Student: The target is a UspA domain-containing protein: MNNIQNILVCVTQQKTCERLIKKGAELKRNNEKSELYVIHVAKEGDNFLNNPFQDDALEYLFDISKEYGASMIVLRSNLIAKTIAEFARTNNVSDIVLGSSPSDYRNNSIIIELKSLLPAIQFHIVNGE

The starting minibinder is: MSEKAEKLLALLEKAEEEVKAAKSYREIMRILSEPGELLLEMSDEEVEQVVRADKGLSSLIYEAVSLQGNQEKFERVTQVILDVRDQ

In silico complex, binder last:
Amino acid sequence: MNNIQNILVCVTQQKTCERLIKKGAELKRNNEKSELYVIHVAKEGDNFLNNPFQDDALEYLFDISKEYGASMIVLRSNLIAKTIAEFARTNNVSDIVLGSSPSDYRNNSIIIELKSLLPAIQFHIVNGE
Amino acid sequence: MSEKAEKLLALLEKAEEEVKAAKSYREIMRILSEPGELLLEMSDEEVEQVVRADKGLSSLIYEAVSLQGNQEKFERVTQVILDVRDQ
């Protein structure tokens, strides 16, 4: 009742987003009162979800998010980790789900920065293959 | 409360219901267009009035201003929301 602990799924690509959102939904089943958020942050100039057909990609993300009962947040910011950390603090997030890939050093750098910014958060890293 | 703050509050309370019923992301963008445009015209103090009036609207405020693509305003609104939470 006094301990609302929400779950944030950080997605970067349309191809992998369902797997991450499903993991977030599994975490929500452990706490029915938690909200599930799906966030995507793209830098200026980048295509949303790394897809040149951005509108279709966003509609897909919307459909998947709704299927799993998640609120979808799309932001444009050049300070990706800072933006995610600020959202997490303002929305009582306790758990963050992210994908990791050996070849995606940019995303791995974001994970490291987020752990520094949010030392009390529990991180759930899902390997992408 | 200022006239802009009262207008934004009313728009967001209506938007909250419409977003829940939306069938596409395009609909959400349309719903949040007017609140987002109004946010661009509001001072930090006016935004604070809305956030204090209903703290449950903070995520919609965040989303609406983000759709406007104005990074400076986005950061200022974000700071207002955080400052209210910390009080």
């Amino acid at each position: 009742m006094n301990n609302i602990q929400n779950i944030l799924v950080c997605v970067t690509q349309q191809k992998t987003c369902e797997r991450l959102i499903k993991k977030g939904a599994e975490l929500k089943r452990n706490n029915e009162k938690s909200e599930l958020y799906v966030i995507h942050v793209a830098k200026e100039g980048d295509n949303f979800l790394n897809n040149p057909f951005q509108d279709d990609a966003l509609e897909y993300l919307f459909d998947i998010s709704k299927e799993y009962g998640a609120s979808m947040i799309v932001l444009r910011s050049n300070l990706i980790a800072k933006t995610i950390a600020e959202f997490a603090r303002t929305n009582n997030v306790s758990d963050i789900v992210l994908g990791s890939s050996p070849s995606d050093y940019r995303n791995n750098s974001i994970i490291i920065e987020l752990k520094s910014l949010l030392p009390a958060i529990q991180f759930h890293i899902v390997n992408g293959e | 409360m200022s006239e802009k703050a009262e207008k934004l509050l009313a728009l967001l309370e209506k938007a909250e219901e419409e977003v829940k019923a939306a069938k596409s992301y395009r609909e959400i963008m349309r719903i949040l267009s007017e609140p987002g445009e109004l946010l661009l015209e509001m001072s930090d103090e006016e935004v604070e009035q809305v956030v204090r009036a209903d703290k449950g609207l903070s995520s919609l405020i965040y989303e609406a201003v983000s759709l406007q693509g104005n990074q400076e305003k986005f950061e200022r609104v974000t700071q207002v929301i955080l400052d209210v939470r910390d009080q």

How does it sit?

Tutor: Every structure and binding effect here is predicted by computation rather than measured at the bench. On binder helix 2, Tyr25 lies against target Leu58, Phe62, Met72 and Val74, Ile28 touches target Phe62, and Arg26 forms a salt bridge with target Glu59. Binder helices 4 and 5 cover a second patch, made of the target's strand residue Leu75 and its helix from Thr83 to Thr90.

Student: What happens with p.Lys23Ser, p.Phe74Ile and p.Arg85Lys in the binder?

Tutor: Lys23 grazes target Phe62 and Lys66, Phe74 rests on target Leu75 and Thr83, and Arg85 leans on target Arg89, hydrogen-bonding to its backbone. The mutant scores level with the start, which remains the working design. Ser23 stays peripheral, Ile74 lacks a stable contact, and Lys85 bonds to the backbone of target Thr90. Relief of charge repulsion might offset lost packing.

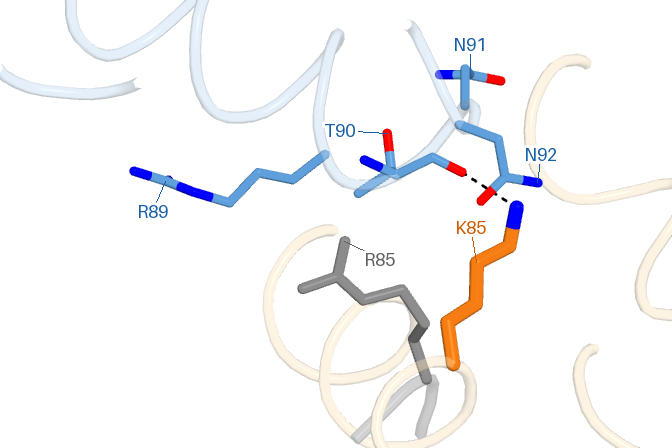
The p.Arg85Lys site, with the old side chain gray, the new one orange, and target Arg89, Thr90, Asn91 and Asn92 blue. The close-ups each come from a single predicted structure, whose polar contacts are dashed; the description keeps to bonds found in a majority of the models.

Student: And p.Ala22Gln?

Tutor: Ala22, in a binder loop, hydrogen-bonds through its backbone to target Lys66. The replacement is strongly disfavored by the calculation and is dropped. No reliable pose emerges, so contacts cannot explain it; perhaps the loop lacks room for a longer side chain.

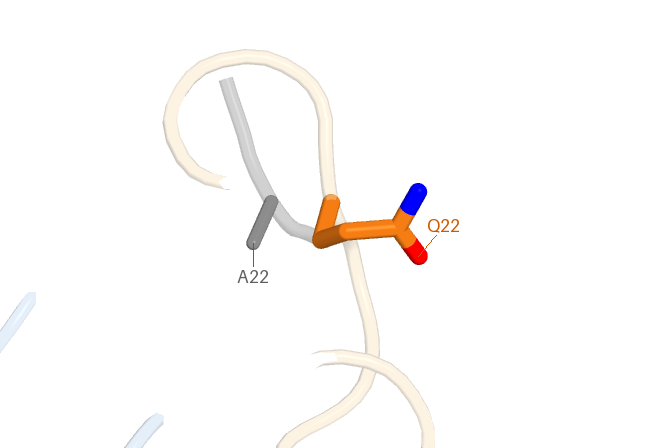
Close-up of p.Ala22Gln in the binder.

Student: What about p.Tyr62Met, on helix 4?

Tutor: Tyr62 rests against target Phe87. The modelled interface improves greatly, and this becomes the working design. Met62 touches target Phe87 and Thr90. Elsewhere, binder Lys20, Glu63 and Leu82 gain contacts with target Lys66, Ile73 and Arg89, respectively. A flexible, nonpolar chain probably fits better than the rigid ring, letting the binder settle.

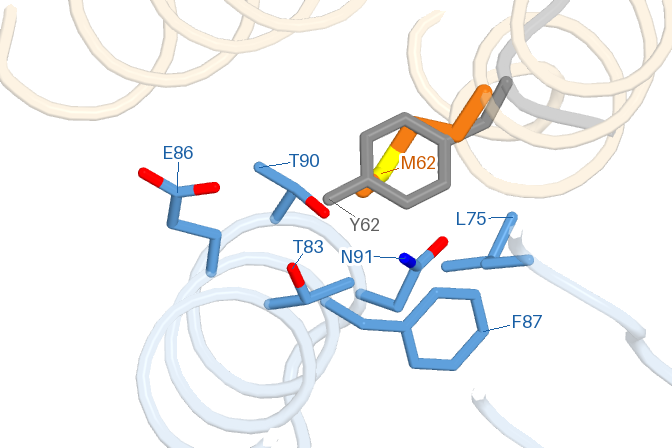
The p.Tyr62Met site among target Leu75, Thr83, Phe87 and Thr90.

Student: How does p.Arg85Leu fare?

Tutor: Arg85, on helix 5, now hydrogen-bonds to the target's Asn92 and Thr90 backbone. Predicted affinity hardly moves, so arginine stays. Leu85 touches target Thr90 without those bonds, while binder Phe74, Ile81 and Leu82 lose some packing and Glu63 gains some. The arginine's bonds seem dispensable.

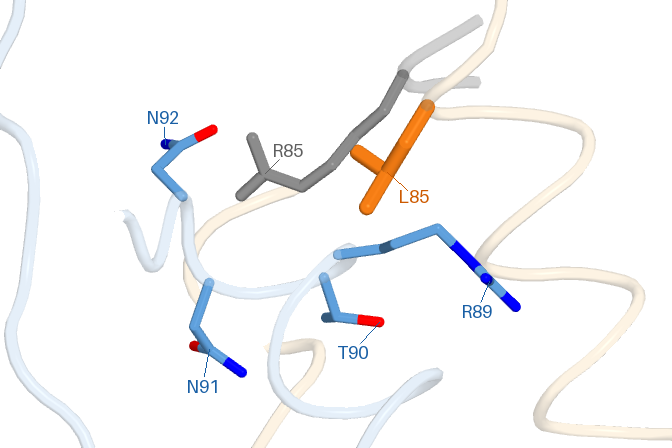
The p.Arg85Leu site beside target Arg89, Thr90 and Asn92.

Student: What does p.Ser58Asn do?

Tutor: Ser58, on helix 4, only brushes target Thr90 and Asn91. The replacement is expected to enhance affinity and joins the working design. Asn58 hydrogen-bonds to the backbone of target Thr90, plausibly because its amide reaches farther than serine's hydroxyl.

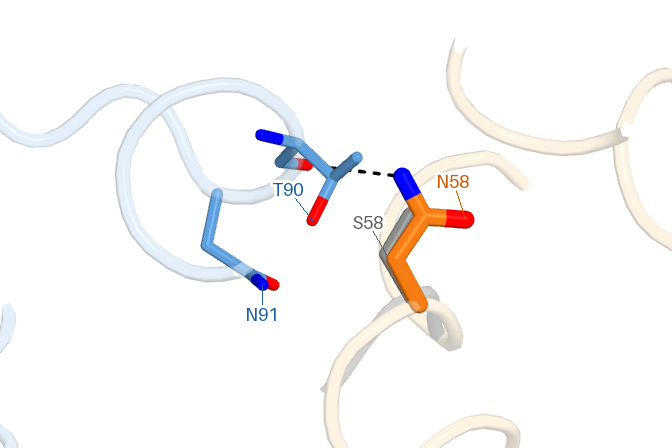
The p.Ser58Asn site with target Thr90 and Asn91.

Student: Suppose p.Tyr25Arg, p.Asn58Thr and p.Gln71Tyr come together?

Tutor: Tyr25 occupies the hydrophobic patch around target Phe62, Asn58 makes that backbone bond, and Gln71, on helix 5, hydrogen-bonds to target Ser77 and Asn78. This mutant scores far below the working design. Arg25 stays in the patch but loses target Phe62, Thr58 bonds to target Asn91 instead, and Tyr71 lies against target Glu44 and Arg76. Putting a charge among nonpolar residues is a likely cost, though no replacement is isolated.

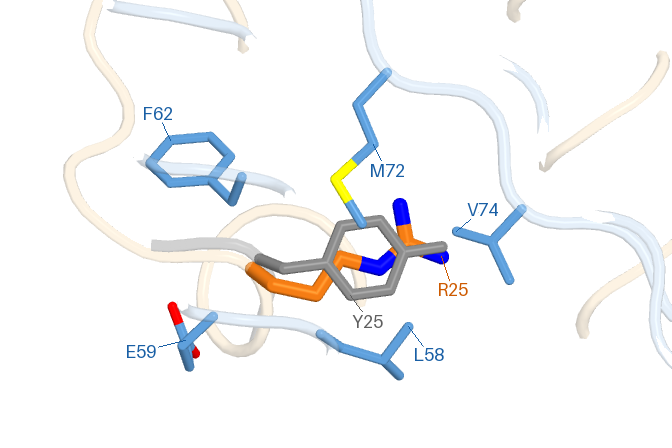
The p.Tyr25Arg site among target Leu58, Glu59, Phe62, Met72 and Val74.

Student: And p.Leu82Phe?

Tutor: Leu82, on helix 5, nestles among target Glu86, Arg89 and Thr90. The modelled interface deteriorates, so leucine stays. Phe82 loses target Thr90, and binder Asn58 loses its bond to that residue, although binder Arg26 gains a salt bridge. The bulkier ring may disturb how both helices sit.

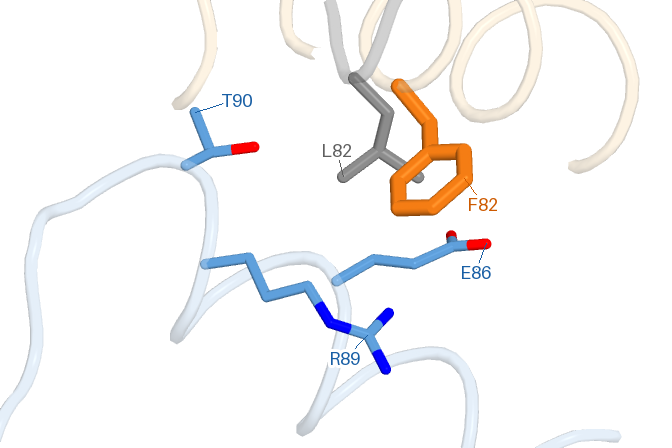
The p.Leu82Phe site against target Glu86, Arg89 and Thr90.

Student: What of p.Ser24Thr, p.Ser59Met and p.Glu63Asp?

Tutor: Loop residue Ser24 skims target Glu59 and Phe62. On helix 4, Ser59 contacts target Phe87 and Asn91, while Glu63 lies across target Ile73 and Leu75 and bonds to the backbone of Val74 between them. The calculation heavily disfavors this mutant. The binder adopts another pose, with Thr24 near target Leu79, Met59 on target Phe48 and Leu58, and Asp63 on target Leu75 and Arg76. Added bulk at 59 or shorter reach at 63 could undermine the original arrangement.

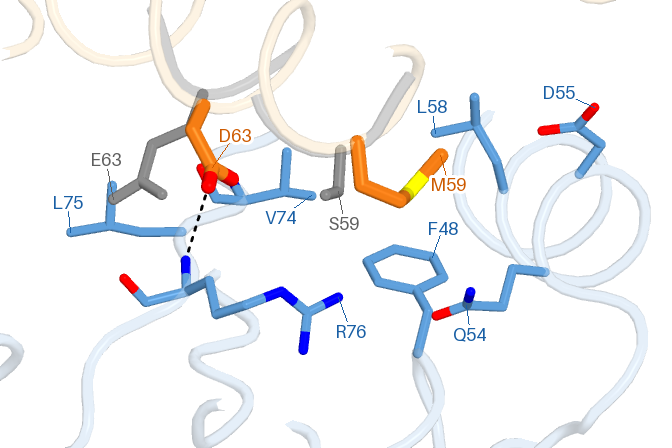
The p.Ser59Met and p.Glu63Asp sites near target Phe48, Leu58, Leu75 and Arg76, with the old binder laid onto the mutant's pose.

Student: What if p.Glu63Asp comes with p.Glu75Asp and p.Asp86Ile?

Tutor: Glu63 holds the target strand. On helix 5, Glu75 scarcely meets target Leu79 and Lys82, and Asp86 forms a salt bridge with target Arg89. The combination is expected to reduce affinity sharply. It yields no trustworthy pose. Isoleucine cannot keep the salt bridge, and suspicion again falls on Asp63, but neither is examined alone.

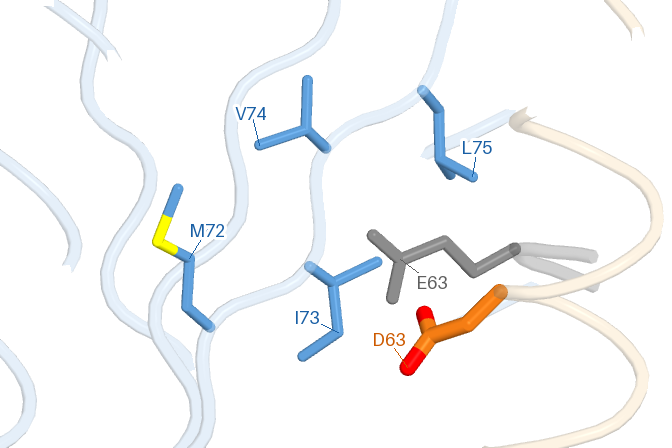
The p.Glu63Asp site beside target Met72, Ile73, Val74 and Leu75.

Student: How about p.Lys55Gln, p.Ser66Asn and p.Arg85Val?

Tutor: On helix 4, Lys55 has no lasting partner, while Ser66 touches target Leu75 and bonds to the target's Arg76 backbone. Arg85 is back against target Arg89. The mutant scores above the working design and takes its place. Gln55 remains free, Asn66 keeps serine's contacts, Val85 hardly reaches the target, and binder Gln71 loses its hydrogen bonds. The contacts don't explain the gain; removing positive charge near target Arg89 is a doubtful explanation alone, since Leu85 brings no benefit.

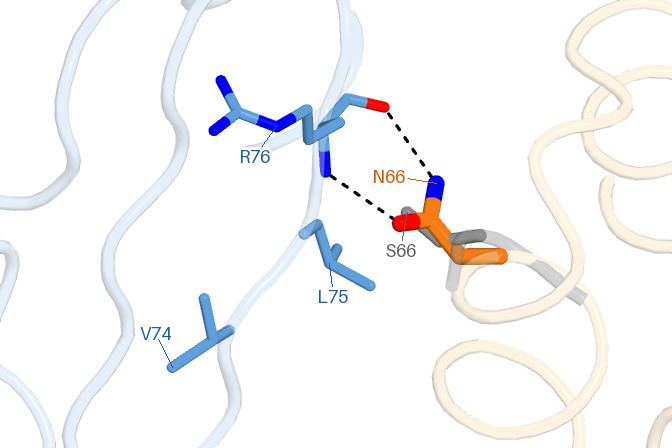
The p.Ser66Asn site alongside target Val74, Leu75 and Arg76.

Student: What follows from p.Ala21Tyr?

Tutor: Ala21, on helix 1, makes only glancing contact with target Lys66. The calculation is indifferent, and alanine stays. Tyr21 engages no further, suggesting that its ring finds nothing to cover.

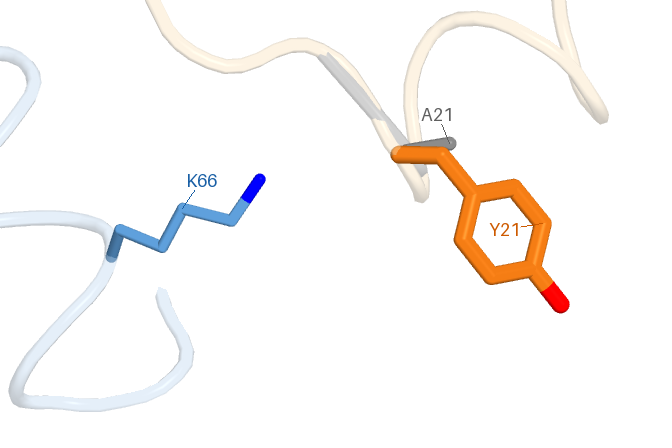
The p.Ala21Tyr site near target Lys66.

Student: And p.Tyr25Trp with p.Phe74Met and p.Leu82Phe?

Tutor: Tyr25 fills its hydrophobic patch, Phe74 covers target Leu75 and Thr83, and Leu82 meets target Glu86, Arg89 and Thr90. This mutant scores below the working design. Trp25 and Phe82 keep those partners, but Met74 has no persistent contact. That loss may matter, yet Ile74 loses the same packing in a neutral mutant, whereas Phe82 is disfavored even alone.

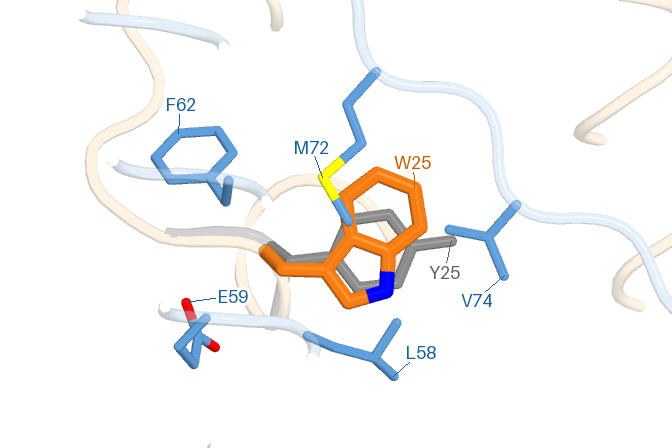
The p.Tyr25Trp site with target Leu58, Phe62, Met72 and Val74.

Student: What about p.Asn66Trp, p.Thr78Arg and p.Leu82Asp?

Tutor: Asn66 sits against target Leu75 and Arg76, while Thr78 and Leu82 rest on the target helix around Glu86. The modelled interface deteriorates severely. With no dependable pose, the reasons are conjecture: tryptophan may crowd the strand, arginine may be too long, and aspartate may repel target Glu86.

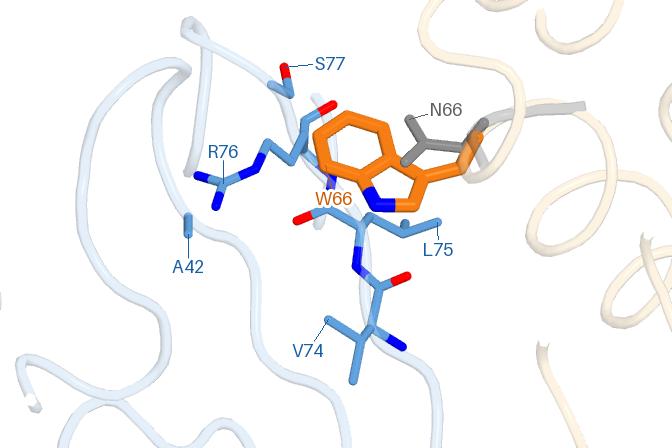
The p.Asn66Trp site near target Val74, Leu75, Arg76 and Ser77, with the mutant laid onto the earlier design's pose.

Student: How does p.Ile81Val compare?

Tutor: Ile81, on helix 5, leans on target Thr90. The two designs score about alike, and isoleucine is retained. Val81 keeps the contact, so the extra carbon appears to matter little.

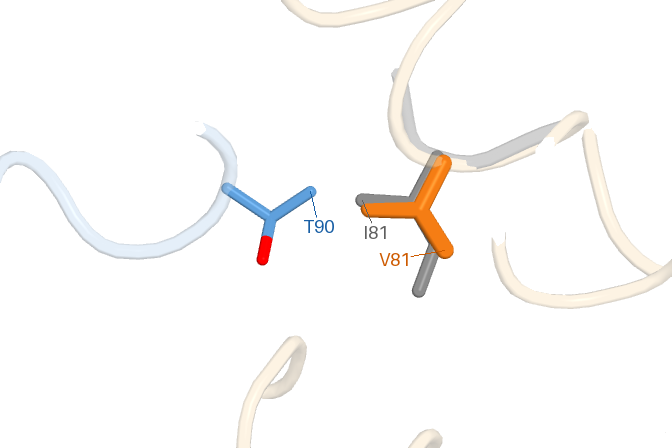
The p.Ile81Val site beside target Thr90.

Student: What happens with p.Lys20His, p.Ala22Gly and p.Ser24Asn?

Tutor: The backbones of Lys20 and Ala22 bond to target Lys66, and Ser24 sits at the interface's edge. Expected affinity is essentially unchanged, and the working design stands. Both bonds disappear, along with some packing elsewhere, but binder Asn24 touches target Glu59 and binder Arg26 forms a salt bridge with it. Gains and losses may cancel.

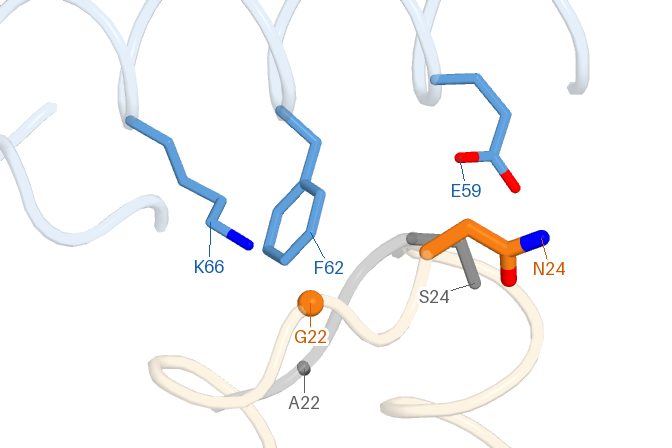
The p.Ser24Asn and p.Ala22Gly sites with target Glu59, Phe62 and Lys66.

Student: And p.Tyr25Trp by itself?

Tutor: Tyr25 contacts target Leu58, Phe62, Met72 and Val74, and its backbone bonds to target Glu59. The mutant scores on a par with the working design and is not adopted. Trp25 preserves all these contacts, which points toward Met74 or Phe82 as the cost in the earlier combination.

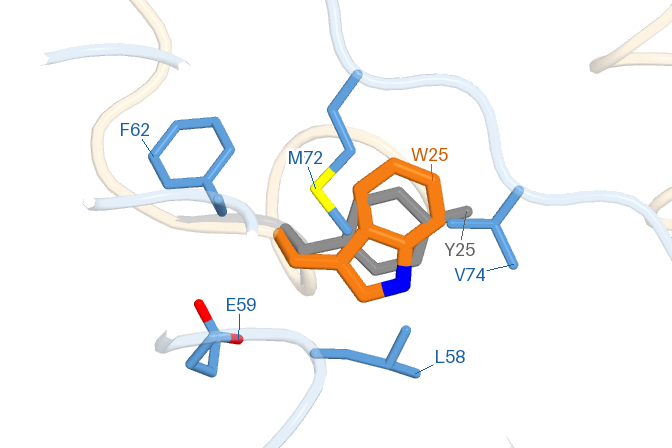
The p.Tyr25Trp site among target Leu58, Glu59, Phe62, Met72 and Val74.

Student: What about p.Tyr25Phe?

Tutor: This removes the hydroxyl from the ring in that same patch. The calculation has no real preference, so tyrosine stays. Phe25 keeps the same partners, although binder Glu63 slips off target Leu75. The aromatic ring seems to count for more than the hydroxyl.

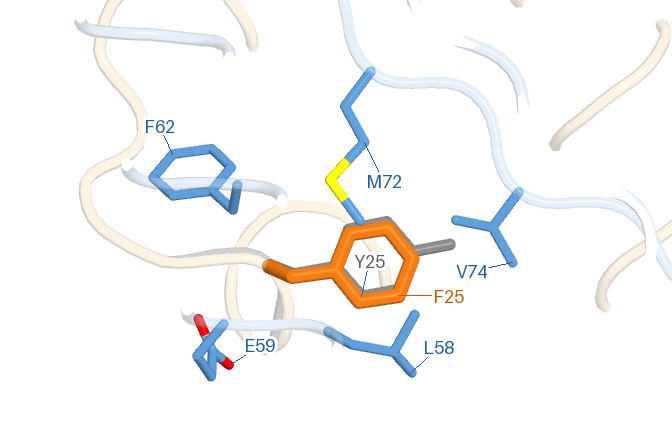
The p.Tyr25Phe site against target Leu58, Phe62, Met72 and Val74.

Student: And p.Asn58Tyr?

Tutor: Asn58 hydrogen-bonds to the backbone of target Thr90. Predicted affinity holds steady, and asparagine is kept. Tyr58 rests against that threonine instead. Packing can apparently substitute for the bond, so reaching this residue may be what serine does poorly.

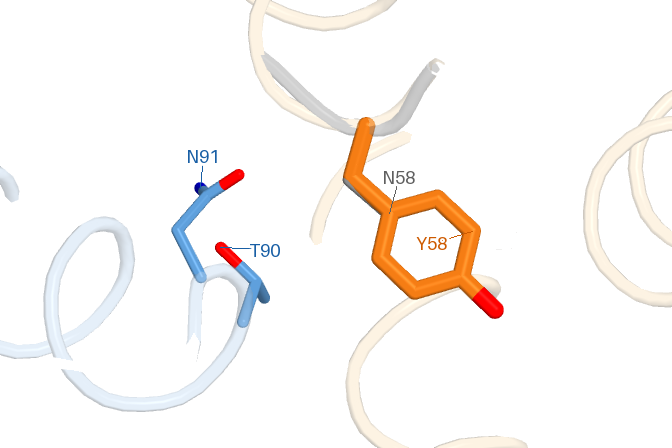
The p.Asn58Tyr site next to target Thr90 and Asn91.

Student: Which design ranks highest overall?

Tutor: The one carrying p.Lys55Gln, p.Ser58Asn, p.Tyr62Met, p.Ser66Asn and p.Arg85Val. It scores far above the start, and its interface is confidently predicted.

Its sequence is: MSEKAEKLLALLEKAEEEVKAAKSYREIMRILSEPGELLLEMSDEEVEQVVRADQGLNSLIMEAVNLQGNQEKFERVTQVILDVVDQ

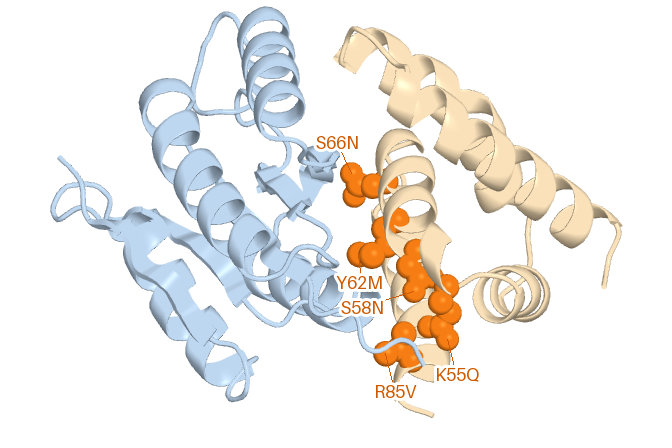
The whole final complex, with the target pale blue, the binder pale orange, and side chains that differ from the start as orange spheres.

Student: So what does this target want from a binder?

Tutor: The predictions favor covering both patches. At the first, binder position 25 suits an aromatic ring, whether tyrosine, phenylalanine or tryptophan, with a small residue at 22 nearby.

At the second, the clearest preferences are methionine at 62 against target Phe87, a side chain at 58 that reaches target Thr90, and leucine over phenylalanine at 82. Evidence from combined replacements, which is less certain, supports a small residue at 59, glutamate at 63 and a modest polar residue at 66 along the target strand, and aspartate at 86 opposite target Arg89. Binder positions 21, 81 and 85 tolerate the alternatives tried.

The calculations argue against glutamine at 22 and, more tentatively, against charge at 25 or 82, bulk at 59, 66 or 78, and a shorter side chain at 63.